The target is an archaeal formiminotransferase C-terminal subdomain domain-containing protein.

Target sequence: MNLRDVEQCPMHVAFEACKSIASDHGIEVPGSELVGLVPLSAMLESGAWYADESTTDEDSIVLAAIQGLGLDQLGRFDPNERIIEYALKGALNQ

Starting minibinder sequence: QTARLVFEFIDPDDEEQIDRAPDIPDDVKAEIREKKGGGGDLVVYFEINGRREGVAVIDPNADDEDYAARIAELAARLRAAFSRLQ

The predicted pose of the binder on its target:
């Protein structure tokens, strides 16, 4: 089994569609907000879409998702608190 | 005027999360519950000037045809919301 094949999340597709349609109406979309937790696979999918082709390390891909979706525009977005797999890893270590 | 998206990943096995999700119509909640035991859905709320104008449900595991239909539905809901501002 390959965990990378479990799910895809199209957050960037929804966000870019919203920005495009809002732009047609002269409305600014400065960012997005997350309620609750997000699977790592969803962050990696959107991060890979926003990142440069040369970006291969997981932390940099996650940062690209945060920046691309504007998740930090209205407040702090801490991946270790908001990404399910990272939050679990932190709990297991301390 | 500004707009933003709010993302929420719904655990279809968490009835309290589904019941507490704001501004989700009952038919959308029923659709989410139909996937109990499977992967979760991404629910997208959109806000214009701080007011929630609607919701779309996106299945991240949809095949290409289902995905295109969900994107078209999202686009239609967004256009309807923005047109009400005209």
């Amino acid at each position: 089994m390959n965990l990378r094949d479990v799910e895809q999340c199209p957050m960037h597709v929804a966000f870019e569609a919203c920005k495009s349609i809002a732009s047609d109406h002269g409305i600014e979309v400065p960012g997005s907000e997350l309620v609750g937790l997000v699977p790592l696979s969803a962050m990696l999918e959107s991060g890979a879409w926003y990142a440069d082709e040369s970006t291969t390390d997981e932390d940099s891909i996650v940062l690209a998702a945060i920046q691309g979706l504007g998740l930090d525009q209205l407040g702090r977005f801490d991946p270790n608190e908001r990404i399910i797999e990272y939050a679990l890893k932190g709990a297991l270590n301390q | 005027q500004t707009a933003r998206l709010v993302f929420e990943f719904i655990d279809p096995d968490d009835e309290e999360q589904i019941d507490r999700a704001p501004d989700i119509p009952d038919d959308v909640k029923a659709e989410i519950r139909e996937k109990k035991g499977g992967g979760g859905d991404l629910v997208v709320y959109f806000e214009i000037n701080g007011r929630r104008e609607g919701v779309a449900v996106i299945d991240p595991n949809a095949d290409d045809e289902d995905y295109a239909a969900r994107i078209a539905e999202l686009a239609a809901r967004l256009r309807a919301a923005f047109s009400r501002l005209q």

All structures and binding outcomes here come from computational prediction, not from measurement.

The first design makes the change L78K in the binder's third helix, where Leu78 rests against the target's Cys18 and Ile21. This is predicted to be severely damaging. Lys78 only grazes Cys18, and the binder's nearby Leu74 and Arg79 lose their target contacts. A charged side chain probably suits this nonpolar patch of target helix poorly.

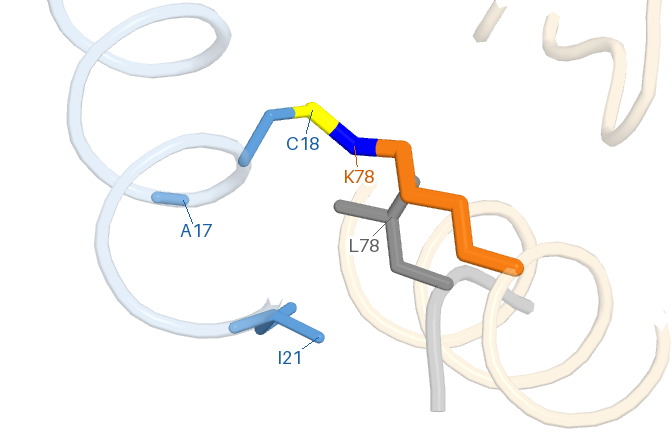
L78K near the target's Ala17, Cys18 and Ile21, with the old side chain gray, the new one orange and target residues blue. The close-ups each come from a single predicted structure, whose polar contacts are dashed; some don't hold up in repeat predictions, and the text doesn't count them.

L78M offers the same Cys18 and Ile21 patch a different replacement for leucine. The change is expected to enhance affinity, and this design becomes the current lead. Met78 keeps both contacts and adds the target's Ala17, while the binder's Phe46 now meets Cys18. A flexible, uncharged side chain may settle more easily here.

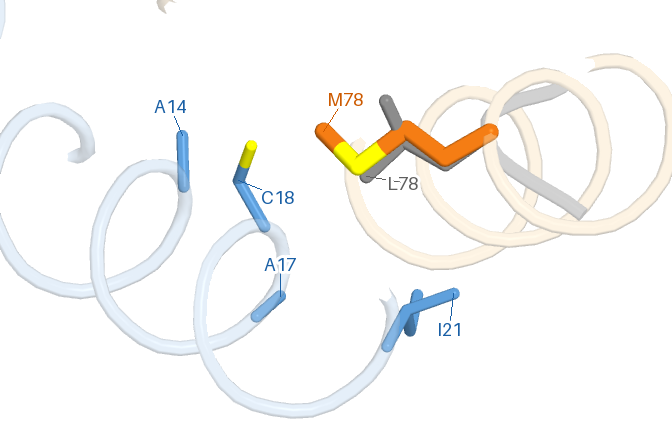
L78M beside the target's Ala14, Ala17, Cys18 and Ile21.

Next come F7E, F9Y and P60E together. In the binder's first strand, Phe7 touches the target's Met11 and Ser32, and Phe9 sits among Met11, Leu34, Val38, Pro39 and Ala42. Pro60, in a loop, skims the target's Gln8. The combination is expected to reduce affinity. Glu7 keeps the backbone hydrogen bonds to the target's Glu33 and Val35 but loses Ser32, and Tyr9 gains a hydrogen bond to the backbone of Cys9 but loses Leu34. Added polarity around Met11 is a plausible cause, though no single change can be blamed.

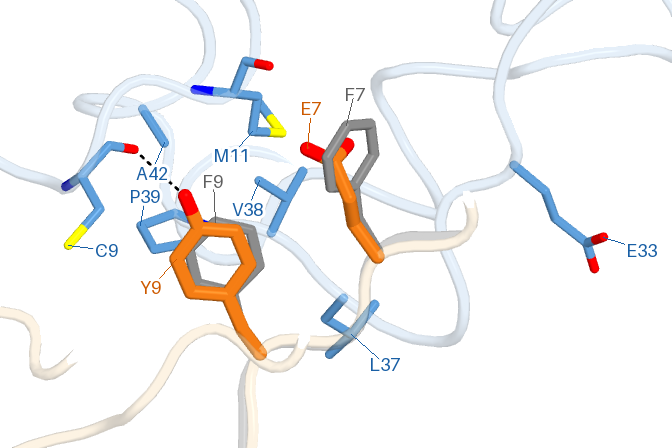
F9Y and F7E with target residues including Met11, Glu33, Val38 and Pro39.

Y67R replaces a tyrosine in the third helix that leans on the target's Pro10. It is predicted to be advantageous and joins the current lead. Arg67 lies along the target's Gln8 and hydrogen bonds to its backbone. A long hydrogen bond donor may suit this loop better than a ring does.

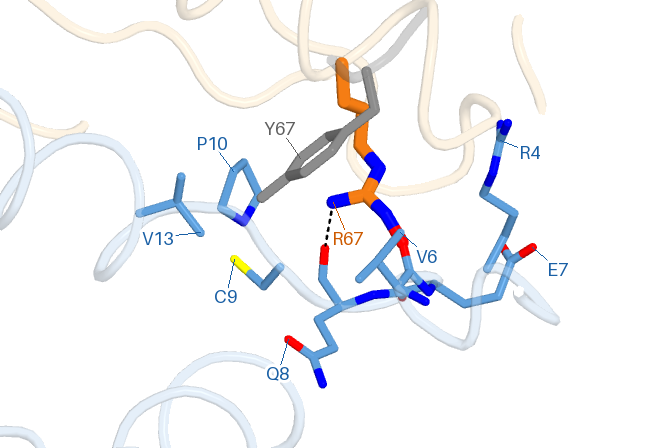
Y67R near the target's Gln8, Cys9, Pro10 and Val13.

In the first strand, R4H changes an arginine that forms a salt bridge with the target's Glu33 and touches the target's Leu74. The model predicts that this is tolerated, with no gain, so Arg4 stays. His4 contacts both residues and hydrogen bonds to Glu33, which suggests that a hydrogen bond can stand in for the salt bridge.

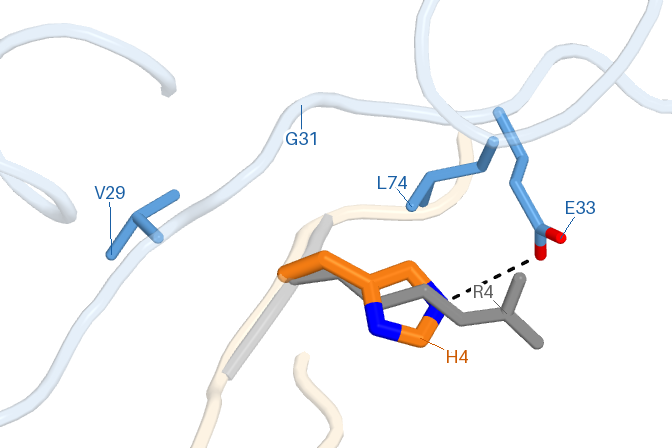
R4H with the target's Val29, Gly31, Glu33 and Leu74.

G40L, V44I and V57L alter a loop and the second and third strands, at positions with no consistent target contact. Together they are expected to enhance affinity, and all three enter the current lead. Leu40 reaches the target's Pro39, Ile44 brushes Ala14, and Leu57 stays clear of the target. Extra nonpolar contact could explain the gain, as could a better filled binder core, but the changes are not tested separately.

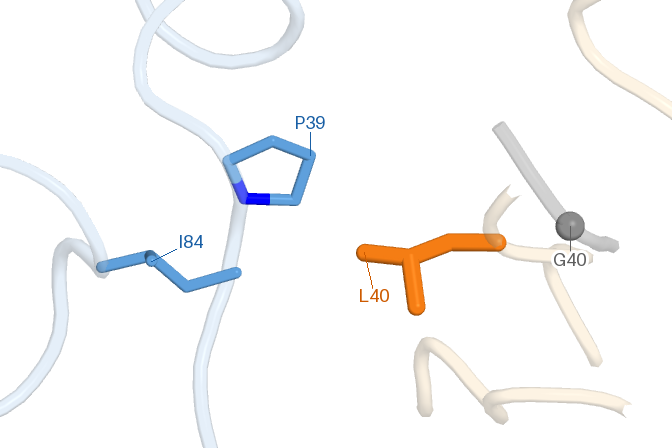
G40L beside the target's Pro39 and Ile84.

Near the end of the third helix, F82Q swaps out a ring that nestles among the target's Ile21, Ala22, His25 and Ile27. The change is predicted to be damaging. Gln82 keeps those neighbors and even hydrogen bonds to the backbone of Ala22. That bond probably fails to repay the cost of putting an amide in a largely nonpolar pocket.

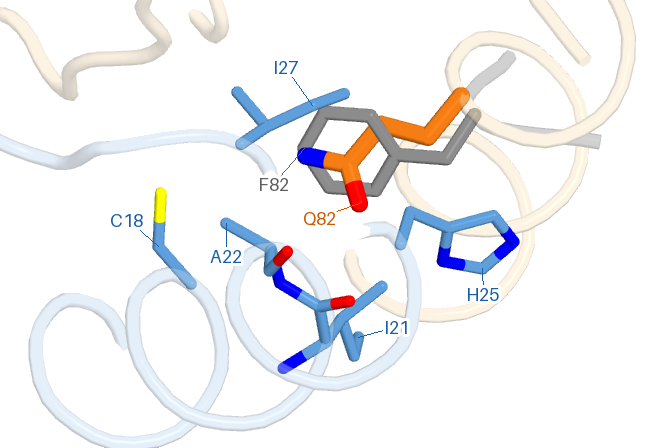
F82Q among the target's Cys18, Ile21, Ala22, His25 and Ile27.

Another design pairs L5R with L85F. Leu5, in the first strand, presses against the target's Ala14, Phe15 and Cys18 and makes a backbone hydrogen bond with Glu33, while Leu85 just reaches Ile27. The pair is expected to reduce affinity sharply. The binder adopts a different pose, in which neither new residue holds a contact with the target. A charge in Leu5's hydrophobic seat is the likelier culprit, although L85F may contribute.

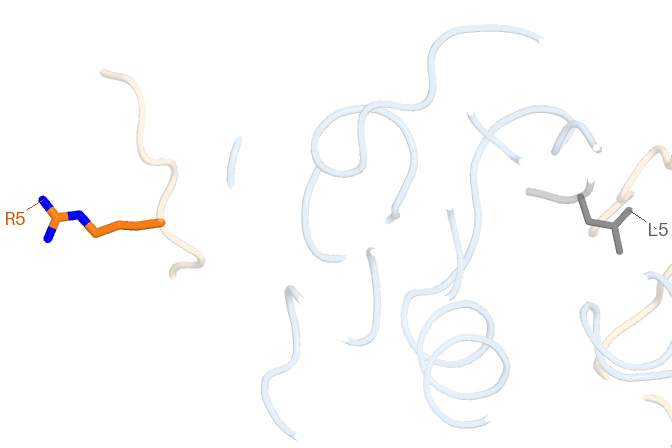
L5R, with the earlier binder overlaid on the variant's pose and no target residue near enough to draw.

E47L changes a second-strand glutamate that has no lasting contact with the target. It is predicted to be tolerated but brings no benefit, and the current lead stands. Leu47 does not engage the target either, which may be why removing the charge matters so little.

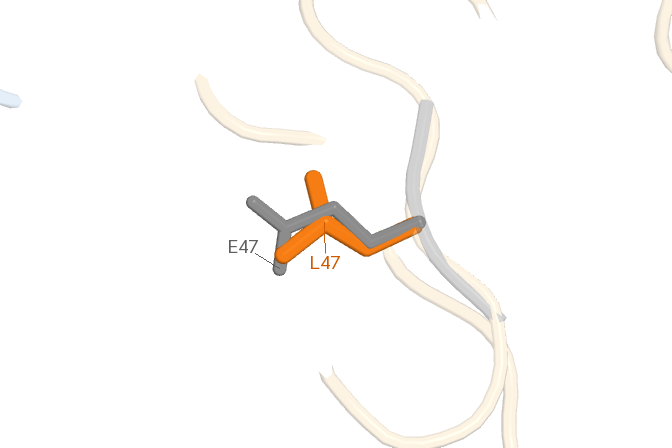
E47L, with no target residue within drawing range.

D41N and Y45I also fall in the second strand, and neither old residue makes regular contact with the target. The pair is predicted to be advantageous and is carried into the current lead. The new side chains also stay off the target. Elsewhere, the binder's Ile44 settles against the target's Ala14 and its Gln86 hydrogen bonds to the backbone of His25, while its Gln1, Thr2 and Val6 lose contacts. These shifts do not clearly explain the gain, and neither change can be credited alone.

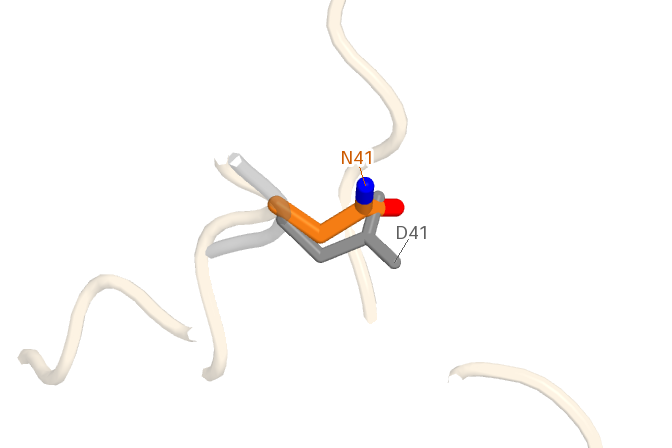
D41N, with no target residue close enough to show.

Q86E alters the binder's C-terminal residue, which lies against the target's His25 and bonds to its backbone. Affinity is expected to stay about the same, and Gln86 is kept. Glu86 no longer holds on to the target, so this terminal hydrogen bond seems to be worth little.

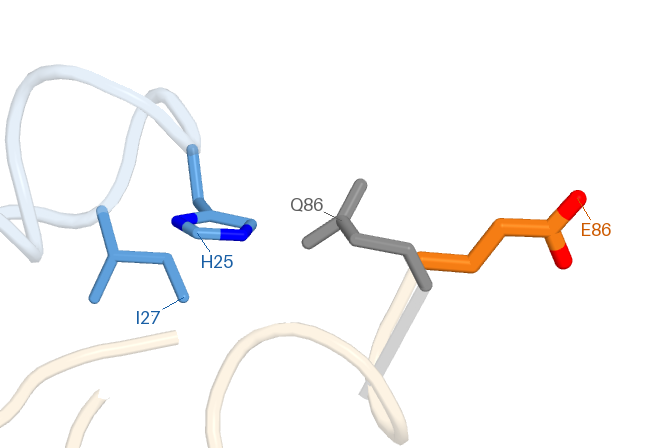
Q86E near the target's His25 and Ile27.

M78A and F82L shrink two side chains on the third helix. Met78 covers the target's Cys18 and Ile21, and Phe82 occupies the pocket of Ile21, Ala22, His25 and Ile27. The model finds the pair tolerated, and the current lead is unchanged. Leu82 preserves the pocket contacts, while Ala78 only grazes its partners. The binder's Ile71 picks up the target's Val13 and Ala14, and its Leu74 picks up Cys18, which may compensate for the smaller side chains.

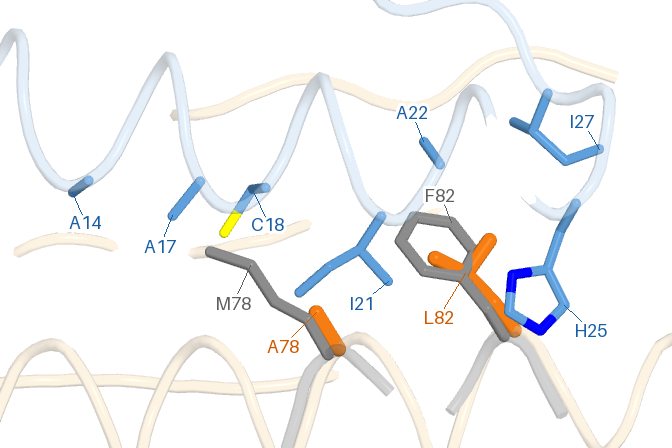
F82L and M78A along the target's Ala17, Cys18, Ile21, Ala22, His25 and Ile27.

The following design combines L5N, F7N and F82M. Leu5 contacts the target's Ala14, Phe15 and Cys18, Phe7 contacts Met11 and Ser32, and Phe82 sits between Ile21 and Ile27. The set is predicted to be highly damaging. No reliable pose emerges, so the new contacts cannot be read. Small polar residues at 5 and 7 plausibly strip the first strand of its hydrophobic grip, and the part played by Met82 is unknown.

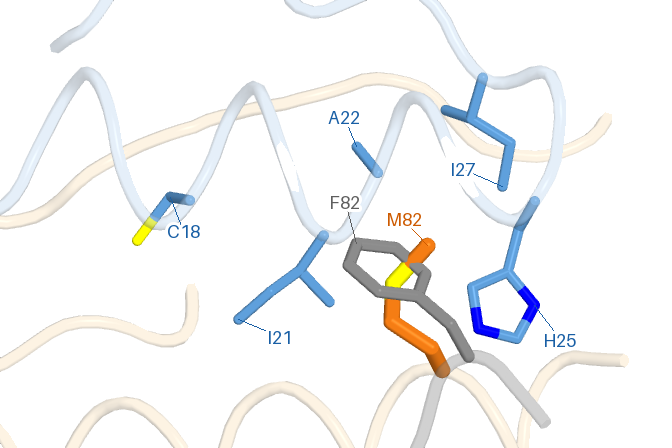
F82M with the target's Cys18, Ile21, Ala22, His25 and Ile27.

M78K puts lysine in place of the methionine lying over the target's Cys18 and Ile21. This is expected to reduce affinity. Lys78 manages to touch both residues and hydrogen bonds to the backbone of the target's Ala14. As with L78K, the likely problem is a charge in nonpolar surroundings, which an added hydrogen bond does not appear to offset.

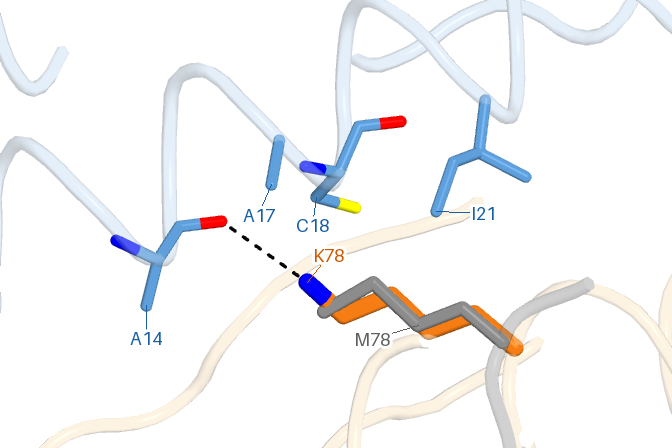
M78K beside the target's Ala14, Ala17, Cys18 and Ile21.

T2S, L5R and F9Y all lie in or just before the first strand. Thr2 skims the target's Glu28, Leu5 sits on Ala14, Phe15 and Cys18, and Phe9 fills the site between Met11 and Val38. A large loss of affinity is predicted. The model cannot place this binder with confidence. Every design that makes position 5 polar or charged fares very poorly, which points to Leu5, though each carries other changes too.

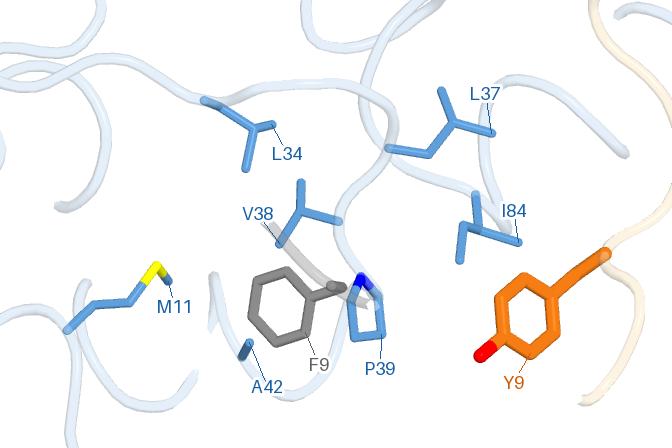
F9Y, with the variant overlaid on the earlier design's pose, near target residues including Met11, Leu34, Val38 and Pro39.

A75I enlarges an alanine on the third helix that only just reaches the target's Ile21. The change is predicted to be tolerated without improving on the current lead. Ile75 gains contact with the target's Ala17, while the binder's Gln86 loses its hydrogen bond to His25. There seems to be room for more bulk here but little reward for it.

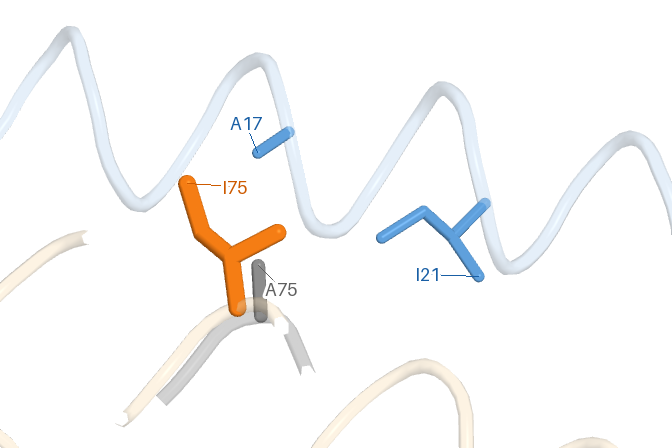
A75I next to the target's Ala17 and Ile21.

Q86N shortens the terminal glutamine that bonds to the backbone of the target's His25. No real change in affinity is expected, so Gln86 remains. Asn86 loses the bond and merely brushes His25, again suggesting that the binder does not depend on this contact.

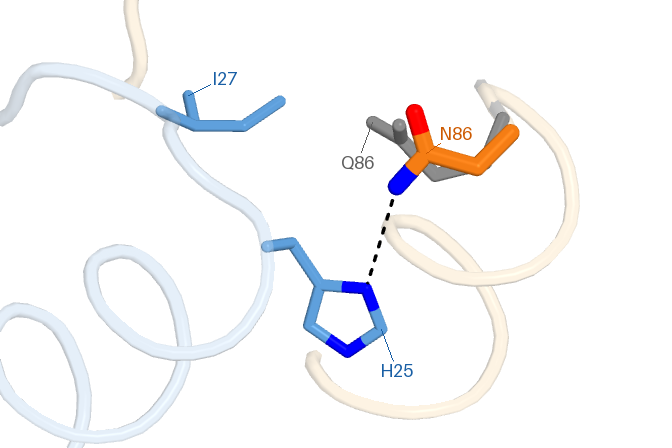
Q86N near the target's His25 and Ile27.

R51L, F82L and S83E arrive together. Arg51, in the third strand, is off the interface, Phe82 holds the pocket of the target's Ile21, Ala22, His25 and Ile27, and Ser83 lightly touches His25. The trio is predicted to be tolerated, with no advantage, and is not carried forward. Leu51 stays away from the target, Glu83 rests against His25, and Leu82 again keeps the pocket contacts. Position 82 appears to need hydrophobic character more than an aromatic ring.

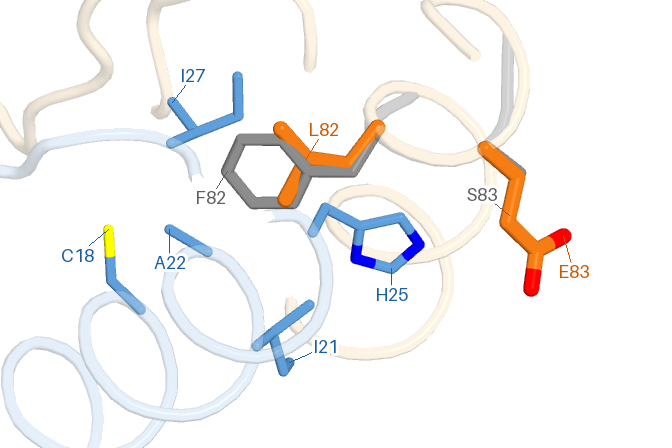
F82L and S83E with the target's Cys18, Ile21, Ala22, His25 and Ile27.

The best design overall is the one that added D41N and Y45I, on top of L78M, Y67R, G40L, V44I and V57L. It is predicted to bind far better than the starting design, with a confidently modelled interface.

Final sequence: QTARLVFEFIDPDDEEQIDRAPDIPDDVKAEIREKKGGGLNLVIIFEINGRREGVALIDPNADDEDRAARIAELAARMRAAFSRLQ

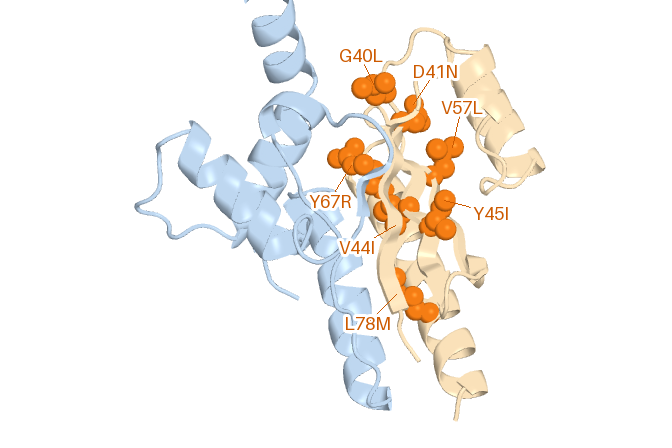
The final complex, with the target pale blue, the binder pale orange and side chains that differ from the start as orange spheres.

For this target, the predictions favor a binder whose first strand pairs through its backbone with the target's Glu28, Glu33 and Val35 and carries large hydrophobic side chains. Leu5 covers the target's Ala14, Phe15 and Cys18, Phe7 covers Met11, and Phe9 fills the site formed by Met11, Leu34, Val38, Pro39 and Ala42. Position 4 can meet Glu33 with either arginine or histidine.

They also favor a nonpolar face on the third helix, set against the target's Cys18 to Ile27. Methionine does better than leucine at 78, and alanine is tolerated there alongside Leu82, while 82 takes phenylalanine or leucine. Arginine is preferred to tyrosine at 67, although its bond to the target's Gln8 is not among the final design's contacts. Leu40 and Ile44 extend the nonpolar contact to the target's Pro39 and Ala14, with their individual value unresolved, and positions 47, 75 and 86 are forgiving of the changes tried.

The things to avoid are lysine at 78, glutamine at 82 and, on the evidence of combined changes, polar or charged replacements at 5, 7 and 9. In these models, gaining a hydrogen bond does not make up for placing a polar group on the target's hydrophobic surface.